The target was a DUF2787 domain-containing protein from Alteromonadales.

Target sequence: MSHSIIRHRGLRLPARFYRKLESILAKNPGIQTGGITLNFRDENYSAEHGGYHPVEIRLDKEGDKWILCYVTDFAYAGLAAELEKDIDVCFISELFYSRLTGMMPLGRVKPFVRTFIENFIAYCDMGVYKLELSTD

Starting antibody Fv, numbered sequentially along each chain: VH: EVKLVESGGGLVAPGGSLKLSCAASGFNSLNEILSWVRQTPEKRLEWVAYISVITDEPYYPDTVKGRFTISRDNAKNTLYLQMSSLKSEDTAIYYCIRRASSSEYWGQGTTLTVSS VL: DVLMTQTPLSLPVSLGDQASISCRSSQTLLNSQGEQRLEWYLQKPGQSPKLLIYRASKLASGVPDRFSGSGSGTDFTLKISRVEAEDLGVYYCFQFLNDTMTFGGGTKLEIK

Predicted complex (target, then binder):
Amino acid sequence: MSHSIIRHRGLRLPARFYRKLESILAKNPGIQTGGITLNFRDENYSAEHGGYHPVEIRLDKEGDKWILCYVTDFAYAGLAAELEKDIDVCFISELFYSRLTGMMPLGRVKPFVRTFIENFIAYCDMGVYKLELSTD
Amino acid sequence: EVKLVESGGGLVAPGGSLKLSCAASGFNSLNEILSWVRQTPEKRLEWVAYISVITDEPYYPDTVKGRFTISRDNAKNTLYLQMSSLKSEDTAIYYCIRRASSSEYWGQGTTLTVSS
Amino acid sequence: DVLMTQTPLSLPVSLGDQASISCRSSQTLLNSQGEQRLEWYLQKPGQSPKLLIYRASKLASGVPDRFSGSGSGTDFTLKISRVEAEDLGVYYCFQFLNDTMTFGGGTKLEIK
Repeated sequence: MSHSIIRHRGLRLPARFYRKLESILAKNPGIQTGGITLNFRDENYSAEHGGYHPVEIRLDKEGDKWILCYVTDFAYAGLAAELEKDIDVCFISELFYSRLTGMMPLGRVKPFVRTFIENFIAYCDMGVYKLELSTD
Repeated sequence: EVKLVESGGGLVAPGGSLKLSCAASGFNSLNEILSWVRQTPEKRLEWVAYISVITDEPYYPDTVKGRFTISRDNAKNTLYLQMSSLKSEDTAIYYCIRRASSSEYWGQGTTLTVSS
Repeated sequence: DVLMTQTPLSLPVSLGDQASISCRSSQTLLNSQGEQRLEWYLQKPGQSPKLLIYRASKLASGVPDRFSGSGSGTDFTLKISRVEAEDLGVYYCFQFLNDTMTFGGGTKLEIK
């Protein structure tokens, strides 16, 4: 059974990004339909001390392959106790969101999206995240 | 600690040119808006330029479009405002601003006076 | 361009009074994510402006809870429940939506 993710045509995301996600999917073979939500969390991140922003990644199962839906990170706003969406890359709608600038077409911000994903990979390699999964 | 220090203000005749600088110290975020806002003698605040690190594109209101150019030098962590064809209505205190997801920093301002 | 109209231009108060400042925009400030993209700033004499309220109603760091913001769409209000001497200065509303930035004309809060 393949756990491969369909590569996004317009964004040349690093091959390591897909391989990292495919490795996670391969370790969870019981998911046959619906989707999976991946939550990457730095346990040391706080509004007071900073740290690495939490990241959520959604993938949906379609036939024998997976579709990357979005990559979203969250940040504290001021001293508020709640995390708020900061950057949202939606591959399905091809929309980009930033808390600072709002919504714009994904194609307008391709270099930034590559950097955002490359940083995520680097943080994974550093071991800063604890991973939690949820399924439909 | 982030600090922003503007410089380059002064007295200029109408039609003249001047370049403002804003030196920053501290960490550079990937998700920032870098901008210039001016305060007129009447205490009105007016945006004159910004650049988003995300798009790396400059934006200007119609009042300064074609006369002002925002730019940055990442190696020096410095934001610039090149102003030309200056008019008396450009007389103001010019503030440099860096806005990130969880923070916003304003400089102390530098004064431009355009007088015949 | 989005126009931002503040009223009143000057607001004389006694210390301890409630104060209310209005801001009206020419276009809705509600974005597609459901956020009211309206901010309030205070500029005290001799200082640069400082953020008080973001997203219409959320207090910035270090802002006392006697400040509150409300409103939606095109109509917004800043309230101070009990004015203190450190609250005096000029208040500005601000928007950053659709690639433009606009400040309101300002409201000077001053002692009667």

All structures and binding effects described here were computed, not measured.

We began with VH S101N, whose predicted affinity sank far below that of the starting design, our baseline. In CDR-H3, the serine had hydrogen-bonded to target D86 and made a backbone hydrogen bond with target R99. Asparagine is also polar, but its longer side chain may not have fitted there. The complex could no longer be modelled reliably.

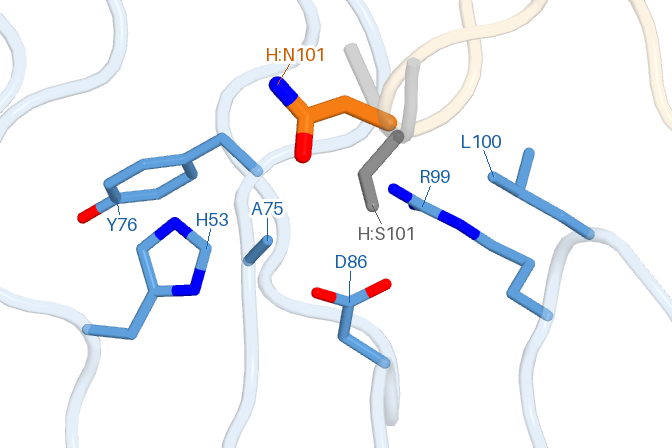
VH S101N near target D86 and R99, with the old side chain in gray, the new one in orange and target residues in blue. Here and below, any dashes link polar atoms that lie close in one sampled model; only those that persist from model to model count as bonds in the text.

With VH R99V, also in CDR-H3, the predicted interaction was weakened. Both arginine and valine rested against target L100, so the contacts did not explain the drop.

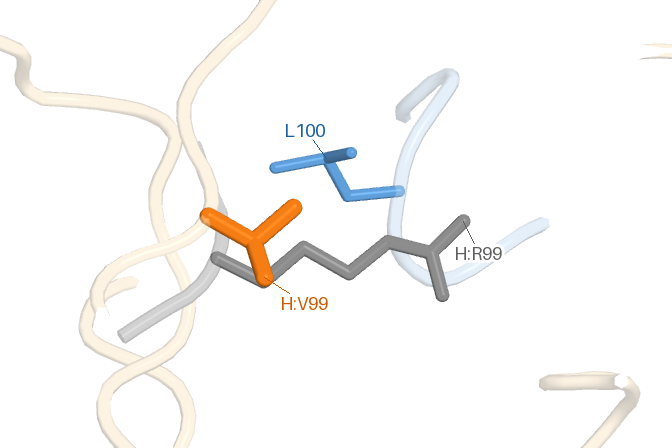
VH R99V beside target L100.

Next, VH S101T + VL E35F was built from the baseline and came out as a far weaker predicted binder. Threonine kept a hydroxyl at the site facing target D86 but added a methyl group. Phenylalanine could not reproduce the hydrogen bond from VL E35, in CDR-L1, to target Y97. The binding geometry became uncertain, and either mutation could have been responsible.

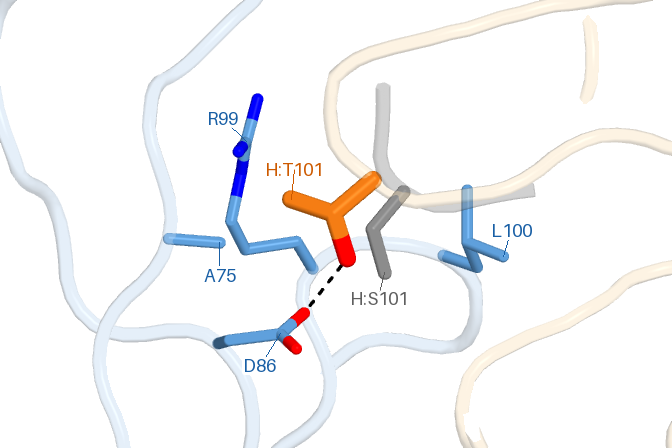
VH S101T with target D86, R99 and L100.

The affinity of VH N31G + VL D99N probably fell far below the baseline. VH N31, in CDR-H1, had hydrogen-bonded to target D86 and S98 while lying against target I87 and L100. VL D99, in CDR-L3, had no stable contact. Losing the well-connected asparagine side chain seemed the likelier cause, but the mutations were not separated and no dependable complex emerged.

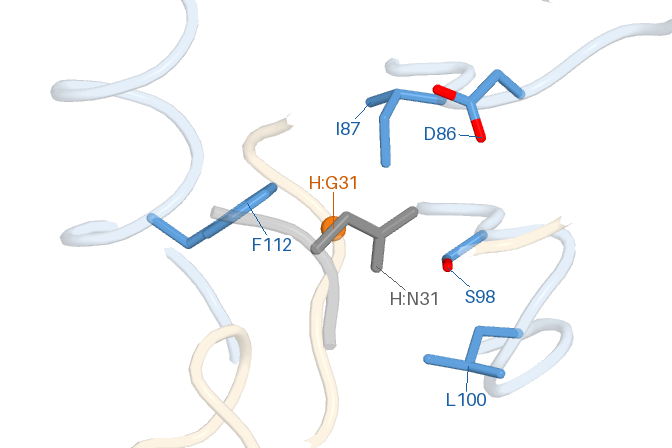
VH N31G with target D86, I87, S98 and L100.

In the VH Y59F + VH S101A design, the modelled interaction was greatly weakened. Each mutation deleted a hydroxyl from a hydrogen-bonding residue: VH Y59, in CDR-H2, had engaged target R108, and VH S101 had engaged target D86. The Fv had no clear placement, and the two effects could not be disentangled.

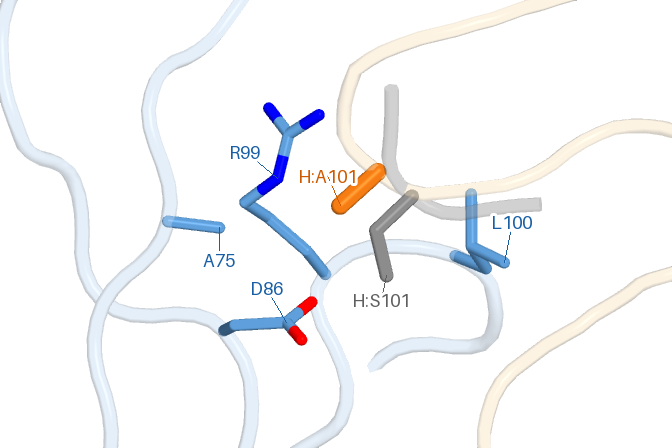
VH S101A with target D86 and R99.

VL E35T, made on the same baseline, was a much weaker predicted binder. Glutamate had hydrogen-bonded to target Y97, whereas threonine is shorter and uncharged. Although the new complex was too uncertain to inspect, this single mutation suggested that glutamate's reach or charge mattered.

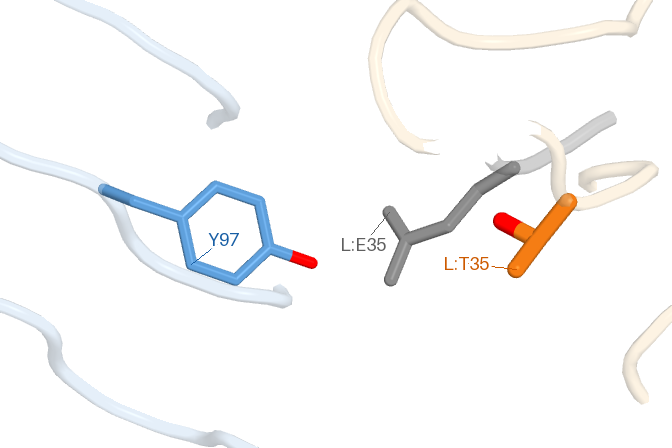
VL E35T beside target Y97.

For VH I33Q + VH E57Y, predicted affinity dropped well below the baseline. VH I33, in CDR-H1, had nestled against target L100 and T101, and VH E57, in CDR-H2, had formed a salt bridge with target R108. The pair made a hydrophobic contact polar and removed a complementary charge. Either might explain why no trustworthy arrangement was found.

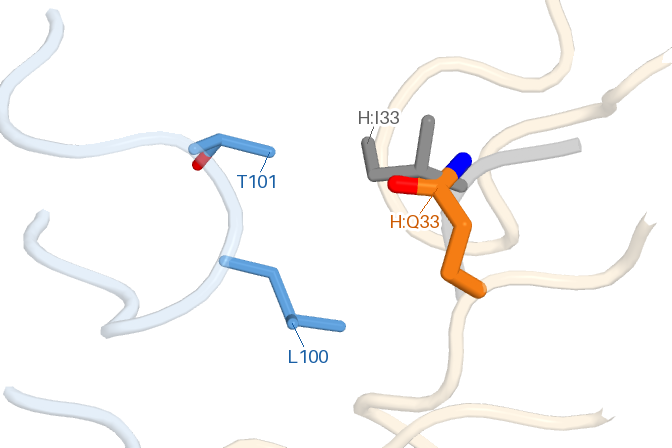
VH I33Q with target L100 and T101.

With VH I54L + VH S101G, the computed interaction was sharply weakened, again without a credible complex. VH I54, in CDR-H2, had sat against a hydrophobic patch of target F96, V109 and F112. Leucine moved the side-chain branch outward, while glycine removed the hydroxyl facing target D86. Every design altering VH S101 had fared badly, though only the first had changed it alone.

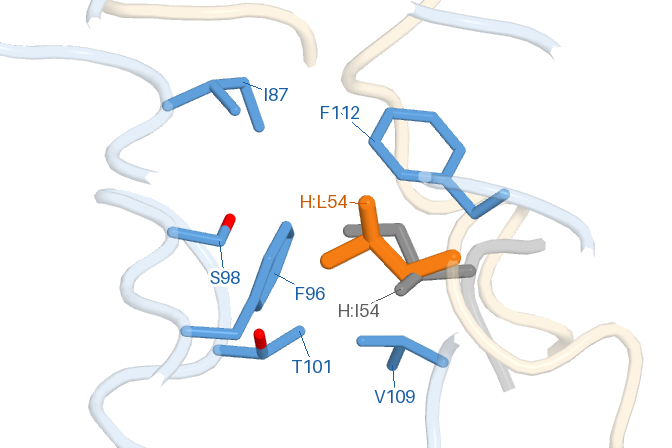
VH I54L with target F96, V109 and F112.

VH L30I, built from the baseline, was predicted to be neither stronger nor weaker. This CDR-H1 residue traded contacts with target T115 and N119 for one with F112 on the same helix, and VH N31 lost its hydrogen bond to target D86. Gains and losses may have cancelled, and we kept leucine.

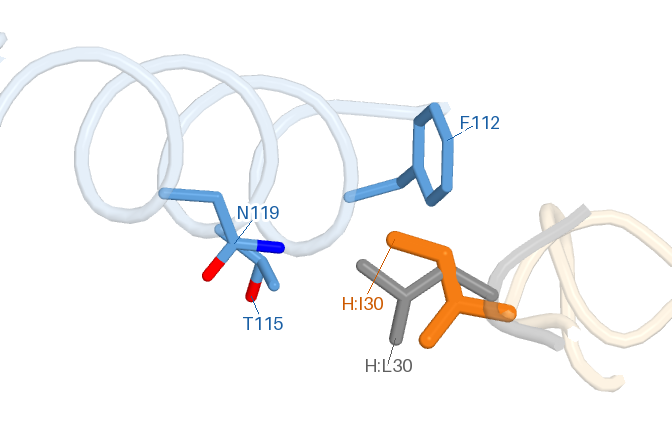
VH L30I with target F112, T115 and N119.

The predicted affinity of VH I54V rose far above the baseline. Valine, one carbon smaller, still touched target F96, V109 and F112. Meanwhile VH L30 gained contact with target F116, VH V53 with target F112, and VL L59 with target L79. The smaller side chain plausibly let the Fv settle more closely. This design became the baseline.

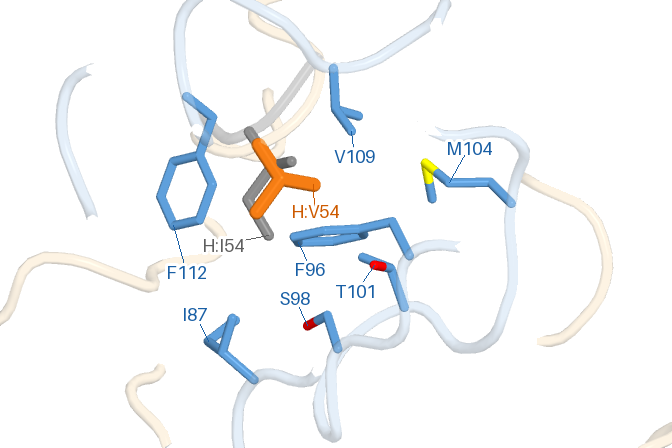
VH I54V with target F96, V109 and F112.

When VL D99F was added, the predicted interaction was weakened. Aspartate had only grazed target R108, whereas phenylalanine lay against target M104 and R108, and VL K58 gained a salt bridge to target E82. These added contacts did not account for the result, although losing a negative charge near the arginine may have outweighed them.

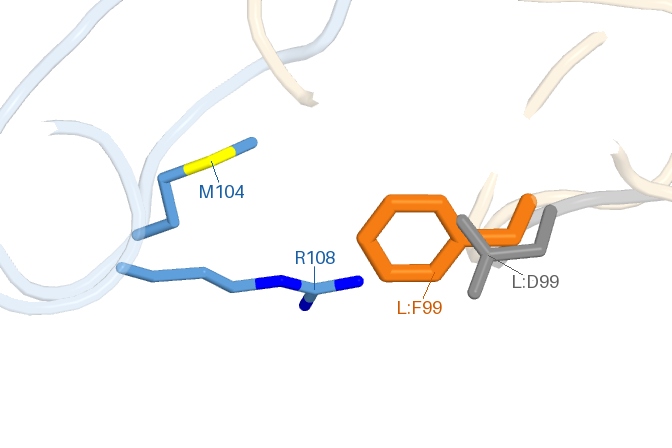
VL D99F with target M104 and R108.

VH N31V + VL K58S, also built on VH I54V, was a weaker predicted binder. Valine kept the contacts with target I87 and L100 and reached F112, but could not hydrogen-bond to target S98. In CDR-L2, serine gave up lysine's salt bridge to target E84. Neighbouring contacts shifted too, with VH S101 losing its backbone hydrogen bond to target R99. The polar losses offered a plausible explanation, without singling out either mutation.

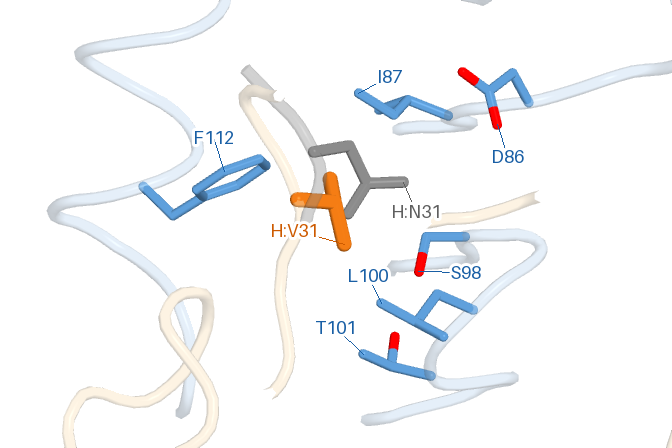
VH N31V with target I87, S98, L100 and F112.

With VH V54L, affinity probably sank far below the baseline. Leucine still met target F96 and F112 but missed V109. VH L30 lost target F116, and VH N31 exchanged target I87 and L100 for F112. Since valine had also beaten isoleucine, the patch seemed to suit a compact side chain, with larger ones displacing the neighbouring loop.

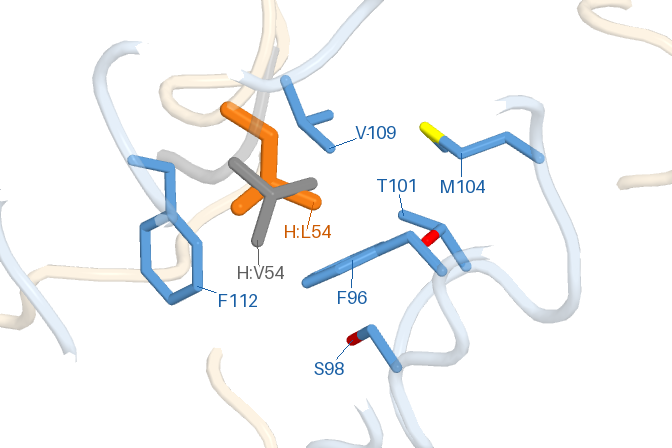
VH V54L with target F96, V109 and F112.

In the VH V53T design, the modelled interaction was strengthened. Valine at this CDR-H2 position had leaned on target F112, while the similarly shaped but more polar threonine only brushed it. No new contact appeared to explain the gain. The mutation joined VH I54V in the baseline.

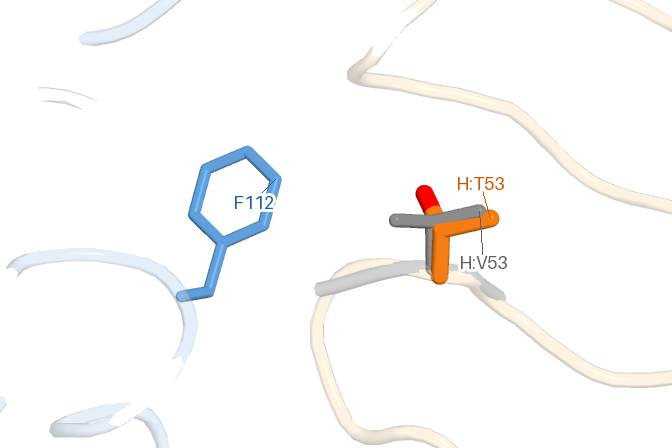
VH V53T beside target F112.

VL Q33E + VL A60E was built from that baseline and was the stronger predicted binder. In CDR-L1, VL E33 preserved glutamine's contacts with target Y97 and M103 and added a salt bridge to target K85. In CDR-L2, VL E60 skimmed target G78 and L79, much as alanine had skimmed L79. VL D99 also gained a salt bridge to target R108. Better charge pairing was a reasonable explanation, though neither mutation was tried alone. Both were kept.

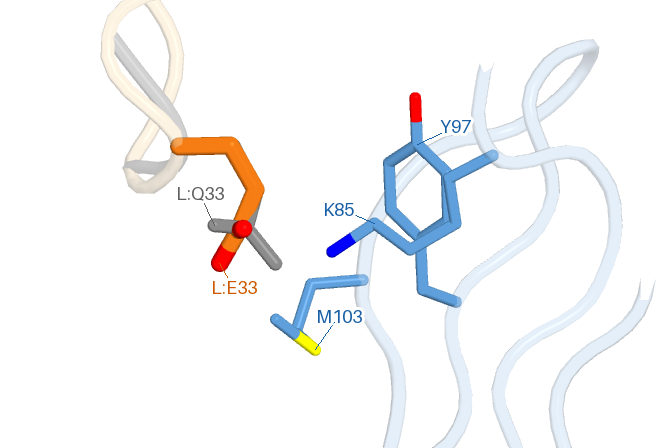
VL Q33E with target K85, Y97 and M103.

That design was the best overall. It carried VH V53T + VH I54V + VL Q33E + VL A60E and was predicted to bind far more strongly than the start, with a confidently modelled interface.

Final sequence: VH: EVKLVESGGGLVAPGGSLKLSCAASGFNSLNEILSWVRQTPEKRLEWVAYISTVTDEPYYPDTVKGRFTISRDNAKNTLYLQMSSLKSEDTAIYYCIRRASSSEYWGQGTTLTVSS VL: DVLMTQTPLSLPVSLGDQASISCRSSQTLLNSEGEQRLEWYLQKPGQSPKLLIYRASKLESGVPDRFSGSGSGTDFTLKISRVEAEDLGVYYCFQFLNDTMTFGGGTKLEIK

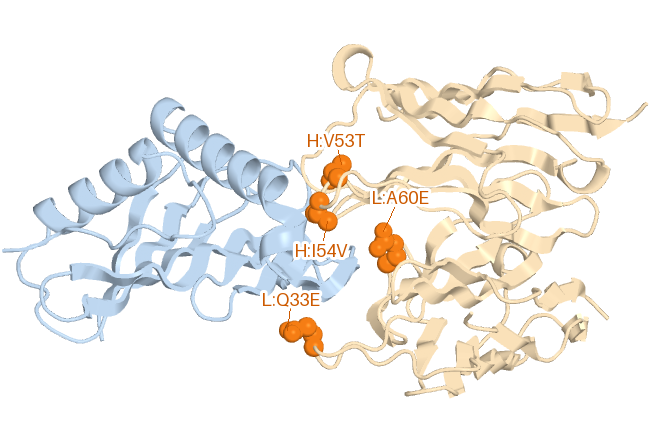
The final complex, with the target in pale blue, the binder in pale orange and side chains that differ from the start as orange spheres.

So what did this target want from a binder? The predictions favored a compact hydrophobic side chain, valine, at VH 54 against target F96, M104, V109 and F112. Threonine was preferred beside it at VH 53, and leucine or isoleucine served at VH 30. Target L100 was cradled by VH N31, I33 and R99.

Around that core, they favored keeping precise polar partners: serine at VH 101 for target D86, asparagine at VH 31 for target D86 and S98, and glutamate at VL 35 for target Y97. The best design also matched charges, with VH E57 and VL D99 at target R108, VL E33 at target K85, and VL R55 and K58 at target E84. Most of these pairings were changed only in combination or left untested, so their individual worth remained less certain.

The predictions argued against larger side chains at VH 54, replacing VH S101, shortening VH R99 or VL E35, and swapping VL D99 for an aromatic ring, even when that added contacts.